The target is a bacterial HTH cro/C1-type domain-containing protein.

Target sequence: MVDFYEYSTPELVRLLGERFKEYRIRCNLTQKDVSEQSGIGLTTIHKFENGTAGNISLSTFIVLLKVVGQINEIDHVLPELPESPYQMRREDRKAQRVRHTK

Starting nanobody, numbered sequentially along the chain: QVQLVETGGGLVQPGGSLRLSCTASGFTSNAPFMHWVRQAPGKGLEWLSGINVFIGFTFYADSVKGRFTISRDNAKNTLYLQMNSLQPDDTAVYFCAKGWAAGRGPRFEYWGQGTQVTVSS

Modelled complex:
Amino acid sequence: MVDFYEYSTPELVRLLGERFKEYRIRCNLTQKDVSEQSGIGLTTIHKFENGTAGNISLSTFIVLLKVVGQINEIDHVLPELPESPYQMRREDRKAQRVRHTK
Amino acid sequence: QVQLVETGGGLVQPGGSLRLSCTASGFTSNAPFMHWVRQAPGKGLEWLSGINVFIGFTFYADSVKGRFTISRDNAKNTLYLQMNSLQPDDTAVYFCAKGWAAGRGPRFEYWGQGTQVTVSS
Repeated sequence: MVDFYEYSTPELVRLLGERFKEYRIRCNLTQKDVSEQSGIGLTTIHKFENGTAGNISLSTFIVLLKVVGQINEIDHVLPELPESPYQMRREDRKAQRVRHTK
Repeated sequence: QVQLVETGGGLVQPGGSLRLSCTASGFTSNAPFMHWVRQAPGKGLEWLSGINVFIGFTFYADSVKGRFTISRDNAKNTLYLQMNSLQPDDTAVYFCAKGWAAGRGPRFEYWGQGTQVTVSS
């Protein structure tokens, strides 16, 4: 089990780049193929994968997840939060059991 | 789990057009590529076209480029192959496939049962 609290932000970006390379290879894609599919520059992809980028924009990362079939994993990164108990209690007070006026 | 069902095959005259459909059902795989592959009588499998269903990028074999168009309707979970200018040597069983690999090859994870296309007078 990896303890991500022990990683600095640059180390996490480097880790993601290394992992992306593994997913790209599973898809039988060259870096050029990814560039063509995504519209992202070849140099950007290369630097991300080899850990020399230092950063990556969120939109670029999202497009890269789409290319390698990992976009649905975003739901595990920031899943929808449940309604708060306070909000549920207020709505119960507004409506009878099986009815809601809004 | 994933089931792929092709429809739209049939008999068509030379020069005609036909649109194939492939509907996916069951548990949805995250594999990003869907493909059309055909097998002519007495021949091996021939990869025709592929698409990355998440980003919409399309690929074609040289043999069909310009005549065939792959597309996808995400709302219907359906893959299409529009085939124009059909000739007798396009006669084959056409298969839909889904997998992780973008490249040509017979190693796709999910396959349909195929639909027959016959081009003759």

All structures and binding outcomes described here are computed predictions, not measurements.

Q: The starting design is the first baseline. Its P32, in CDR1, rests on target G69, and its W100, in CDR3, lies against target R26. True or false: P32L+W100I would cost the binder some of its binding.

A: True, much of the predicted binding is lost, and the baseline stays. The mutant cannot be placed reliably on the target. Proline's rigidity, tryptophan's broad ring or both may be needed.

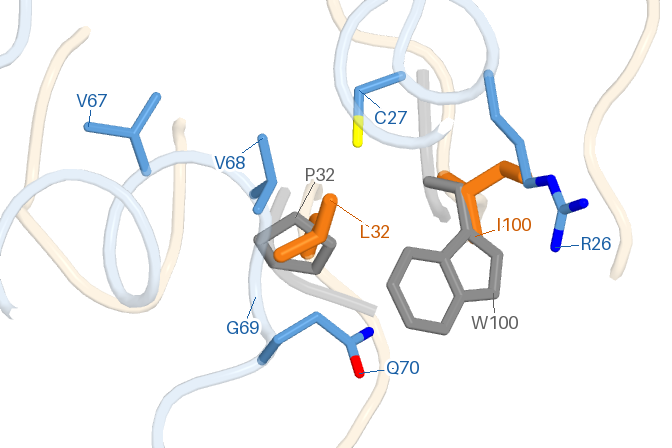
P32L+W100I near target R26, C27 and G69, with old side chains in gray, new ones in orange and target residues in blue. Throughout, dashed lines are the polar contacts of just the one model drawn; the description keeps to bonds found in a majority of the models.

Q: In the binder's CDR2, I55 touches target S38, and F57 lies on target E36 and Q37. What would you expect I55G+F57R to do to binding, if anything?

A: Probably weaken it greatly, so the mutant is set aside. No dependable binding arrangement emerges. Arginine could in principle pair with E36, but that apparently cannot make up for losing two hydrophobic side chains.

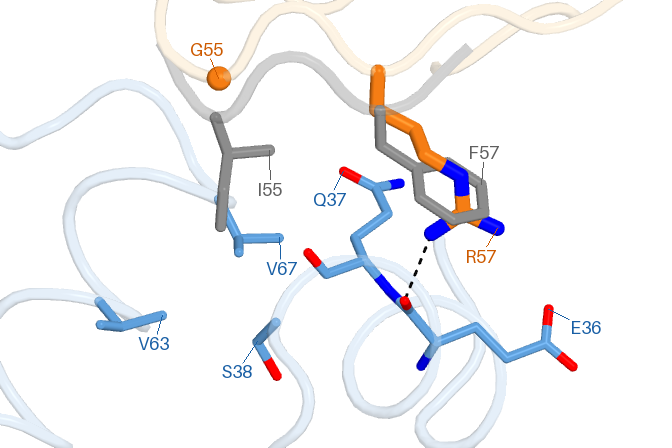
I55G+F57R with target E36, Q37 and S38.

Q: Binder F59, also in CDR2, has no consistent contact with the target. Would you keep F59Q or drop it?

A: Either way; predicted binding hardly shifts, and the baseline retains F59. Glutamine finds no lasting partner either, which is probably why the swap matters so little.

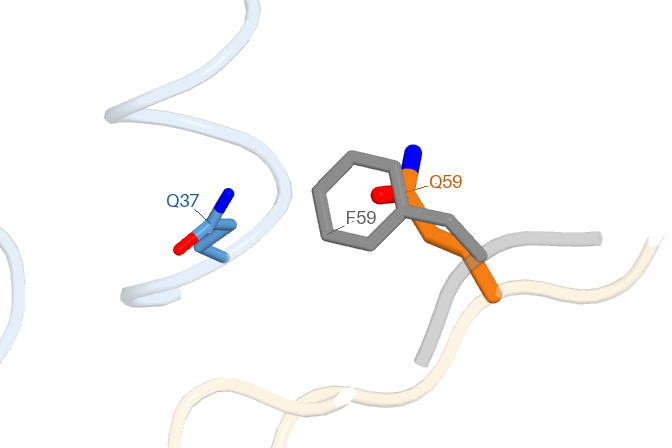
F59Q with target Q37.

Q: Binder F57 covers E36 and Q37 on a target helix. True or false: F57L alone would cost binding.

A: True, predicted binding falls sharply, and F57 stays. The mutant's position on the target is uncertain. Since leucine is also hydrophobic, this patch seems to need the reach or flat face of the phenyl ring.

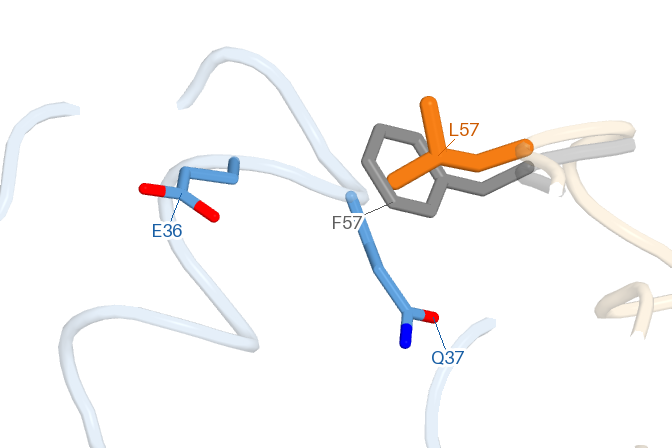
F57L beside target E36 and Q37.

Q: Binder F54, in CDR2, sits against target K66, G69 and I71, while A101, in CDR3, grazes target C27 and N28. What would you expect from F54Y+A101S?

A: Stronger predicted binding, and this mutant becomes the baseline. Y54 keeps the same partners, S101 hydrogen-bonds to N28 in a target loop, and binder P32 gains contact with target V68. The serine's new bond may help, but neither substitution can take sole credit.

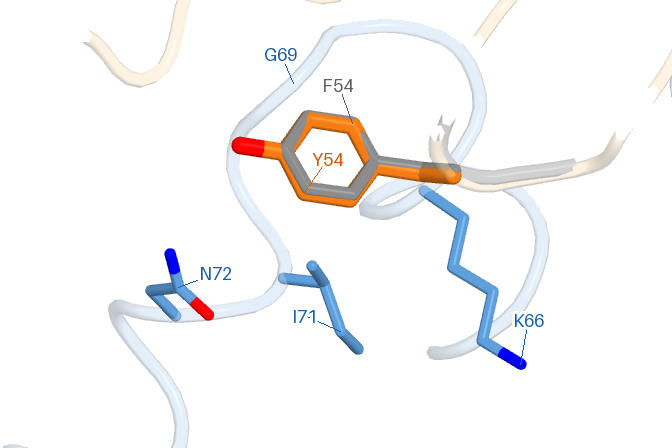
F54Y among target K66, G69, I71 and N72.

Q: Binder N30, in CDR1, hydrogen-bonds to target N72. Binder F57 lies on target E36 and Q37, and W100 now meets both target R26 and G69. Would you keep N30S+F57L+W100Y or drop it?

A: Drop it; predicted binding suffers badly, and no convincing complex forms. F57L was already damaging alone and could explain this, leaving the effects of the shorter serine and smaller tyrosine unknown.

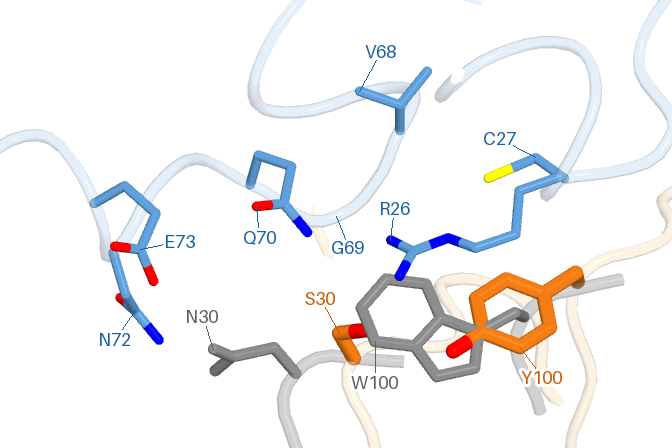
N30S+W100Y with target R26, G69 and N72.

Q: Binder S101 hydrogen-bonds to target N28. True or false: S101G would cost the binder some of its binding.

A: True, the modelled loss is large, and S101 stays. G101 takes over from binder A102 in forming a backbone hydrogen bond with target C27. Binder P32 and W100 gain contact with C27, and I55 with target Q37, but N30 loses its bond to target N72 and W100 leaves target G69. Glycine's flexibility may let CDR3 settle differently, disturbing contacts well beyond the substitution.

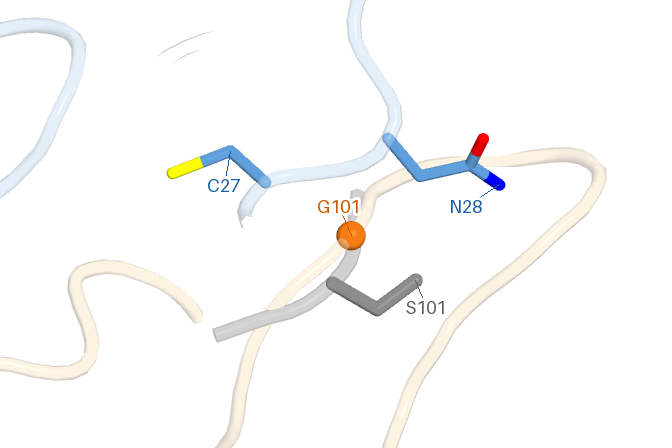
S101G beside target C27 and N28.

Q: Binder F33, in CDR1, touches target C27 and L29, and F57 covers target E36 and Q37. Binder A102 rests on L29 and bonds to C27, backbone to backbone. How would you expect F33W+F57E+A102I to affect binding?

A: Probably weaken it severely, so the baseline is unchanged. The mutant has no reliable placement. Larger side chains may crowd L29, and glutamate may be repelled by E36, but these effects cannot be separated.

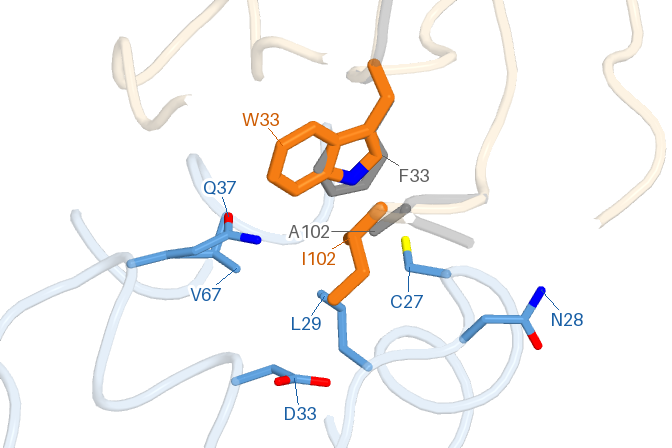
F33W+A102I, overlaid on the baseline's pose, with target C27, L29 and Q37.

Q: Binder P32 sits against target V68 and G69, and its neighbour F33 against target C27 and L29. Is P32T+F33W one to keep or drop?

A: Drop it; computed binding is far weaker, with no well-defined complex. Threonine may loosen CDR1, or tryptophan may be too bulky for the space phenylalanine fills.

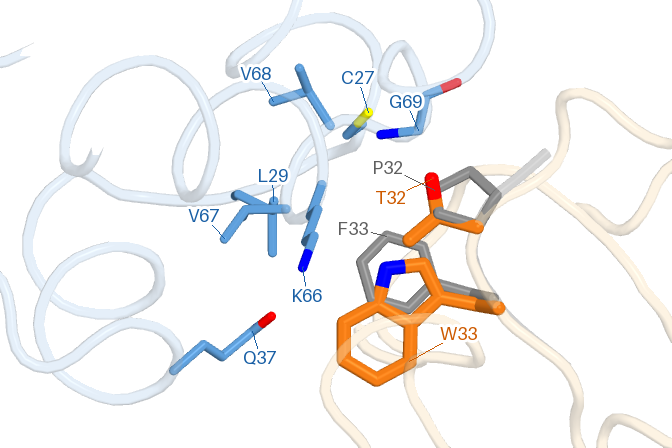
P32T+F33W with target C27, L29, V68 and G69.

Q: Binder A31 lies in CDR1 and makes no lasting contact with the target. True or false: A31E would cost binding.

A: False; predicted binding improves, and A31E joins the baseline. E31 has no stable target partner either, though binder F33 now also reaches target Q37. An indirect effect on the loop is possible, but the contacts do not establish the cause.

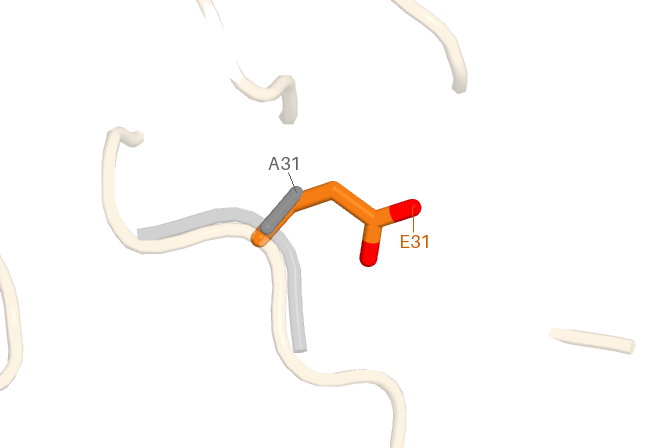
A31E, with no target residue near enough to be drawn.

Q: In this baseline, binder I55 leans on target K66 and V67, and F57 still covers target E36 and Q37. What would you expect I55Y+F57S to do?

A: Probably weaken binding a great deal, so neither substitution is kept. The model cannot settle on a complex. Losing the ring at 57 is a likely cause, and a bulky tyrosine at 55 may add to it.

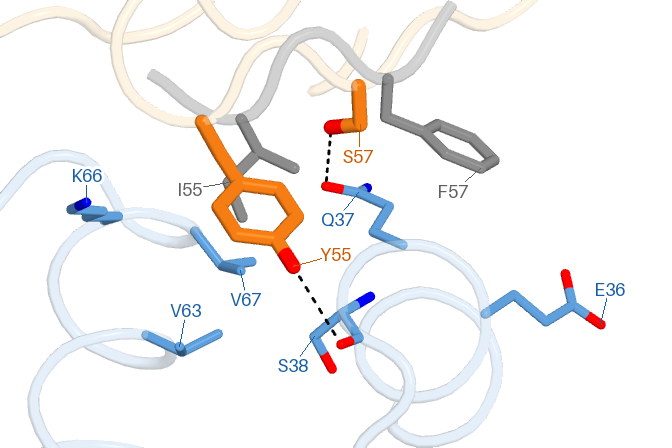
I55Y+F57S with target E36, Q37, K66 and V67.

Q: Binder I55 touches target K66 and V67, while R104 and R107 in CDR3 have no regular target partners. Would you keep I55V+R104P+R107D or drop it?

A: Keep it; predicted binding improves, and all three substitutions enter the baseline. V55 touches only K66, and P104 and D107 make no steady contacts, but the backbone of binder G103 gains a hydrogen bond to target N28. Proline may stiffen the loop, or the reduced positive charge may help; the individual contributions are unresolved.

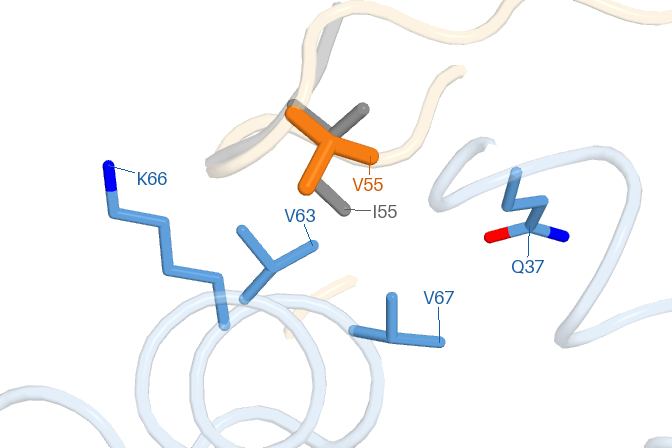
I55V with target Q37, V63, K66 and V67.

Q: Binder Y54 meets target K66, G69 and I71, F57 meets target E36 and Q37, and A102 bonds to target C27 while resting on L29. True or false: Y54E+F57H+A102N would cost binding.

A: True, predicted binding drops steeply, and the baseline stands. E54 retains only K66 and H57 only Q37. N102 keeps alanine's contacts and adds a hydrogen bond to Q37, and binder V55 reaches target V67, but G103 loses its bond to target N28. The additions apparently cannot replace that bond and the lost aromatic packing.

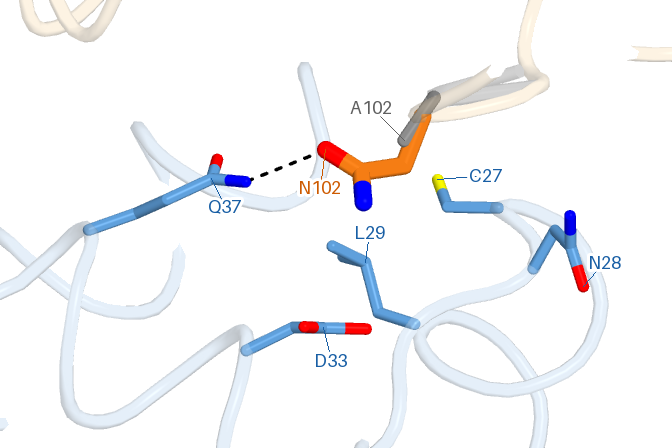
A102N with target C27, N28, L29 and Q37.

Q: Binder F57 spans target E36 and Q37, and binder A102 sits at target C27 and L29. What would you expect F57E+A102S to do to binding?

A: Probably weaken it greatly, so the mutant is discarded. E57 touches Q37 but not E36, consistent with repulsion between like charges. S102 keeps the old contacts and adds hydrogen bonds to the target backbone at C27 and N28, while binder G103 loses its bond to N28. The missing ring at 57 could be enough to explain the result.

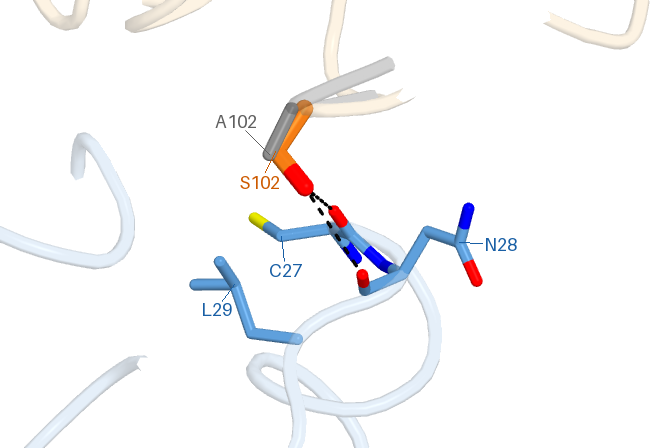
A102S beside target C27, N28 and L29.

Q: Binder N52, in CDR2, hydrogen-bonds to target Q37 and the backbone of target V67. Binder S101 now only brushes target C27 and N28, and the G103 backbone bonds to N28. Would you keep N52S+S101G+G103T or drop it?

A: Drop it; modelled binding suffers heavily. S52 holds Q37 but loses V67, G101 just grazes C27, and T103 still bonds to N28. Serine seems too short to bridge both target residues, although S101G, damaging on its own earlier, may account for much of the loss.

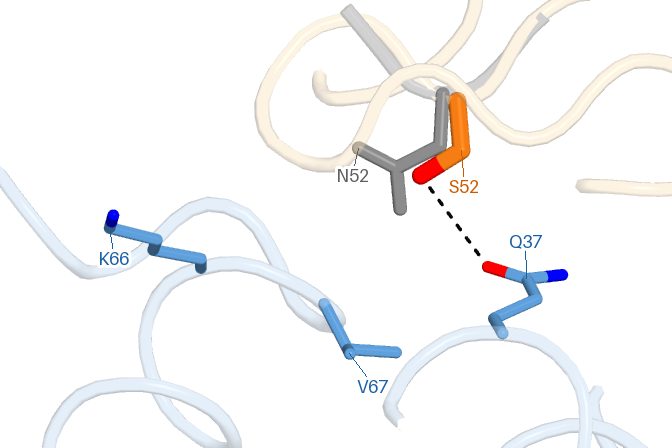
N52S with target Q37, K66 and V67.

Q: Binder S101 lightly touches target C27 and N28, and A102 bonds to the C27 backbone while resting on target L29. True or false: S101L+A102Q would cost binding.

A: True, the predicted loss is large, and the baseline is retained. L101 merely skims target R26, C27 and N28. Q102 keeps alanine's contacts and bonds to target Q37, but binder W100 leaves target G69 and G103 loses its bond to N28. The larger side chains may push CDR3 out of its close fit.

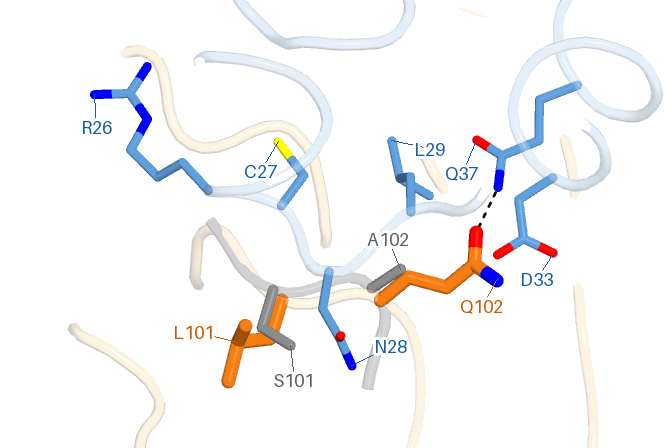
S101L+A102Q with target R26, C27, N28, L29 and Q37.

Q: Binder Y54 lies against target K66, G69 and I71, V55 touches K66, and P106 in CDR3 has no persistent contact. What would you expect Y54F+V55I+P106L to do to binding, if anything?

A: Probably next to nothing, and the baseline stays. F54 keeps the same partners, I55 adds target V67, and L106 finds no regular partner. Unless the substitutions offset one another, the hydroxyl at 54 and the extra carbon at 55 appear to matter little.

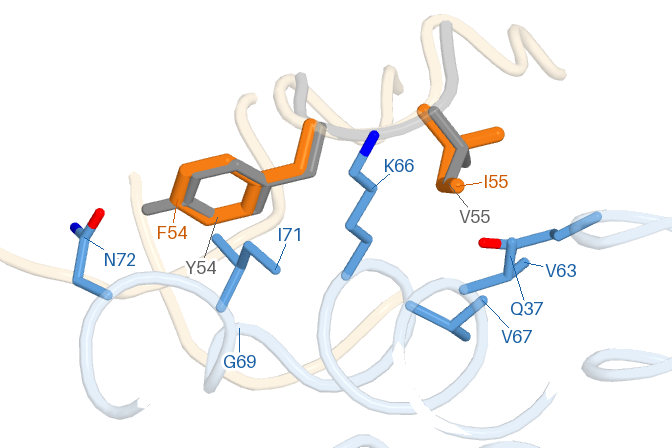
Y54F+V55I with target K66, V67, G69 and I71.

The best design overall carries A31E+F54Y+I55V+A101S+R104P+R107D. It is predicted to bind far better than the starting nanobody, and its interface is modelled with confidence.

Final sequence: QVQLVETGGGLVQPGGSLRLSCTASGFTSNEPFMHWVRQAPGKGLEWLSGINVYVGFTFYADSVKGRFTISRDNAKNTLYLQMNSLQPDDTAVYFCAKGWSAGPGPDFEYWGQGTQVTVSS

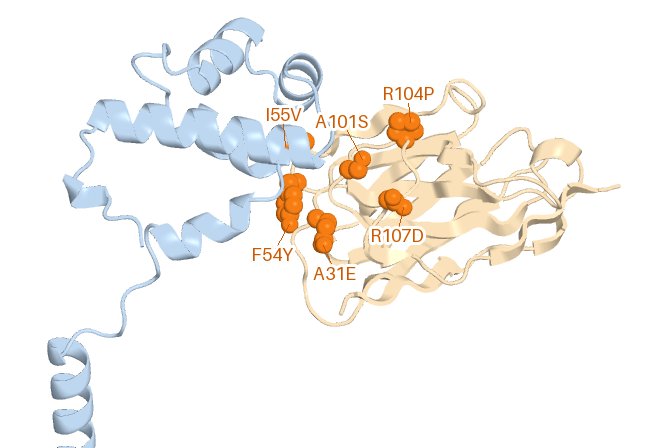
The whole final complex, with the target in pale blue, the binder in pale orange and side chains that differ from the start as orange spheres.

Against this target, the predictions favor aromatic packing supported by well-placed hydrogen bonds. The clearest preference is phenylalanine at binder position 57, over target E36 and Q37: every mutant replacing it fares far worse, even with leucine as the only change. Position 54 appears to accept phenylalanine or tyrosine against target K66, G69 and I71, with valine or isoleucine beside it at 55.

The favored design also keeps a rigid P32 on target V68 and G69, the ring of F33 on target C27, L29 and Q37, and that of W100 on target R26 and G69. Its asparagines supply hydrogen bonds, N30 to target N72 and N52 to target Q37 and V67. These binder positions change only in combination, so their individual importance is less certain.

Along target C27 to L29, the predictions favor the small binder residues S101, A102 and G103, which let the CDR3 backbone approach and form hydrogen bonds. They also favor E31 and the combination of V55, P104 and D107, though only V55 among these steadily touches the target. They argue against glycine at 101, added bulk around 33, 101 and 102, and trading aromatic packing for extra polar contacts.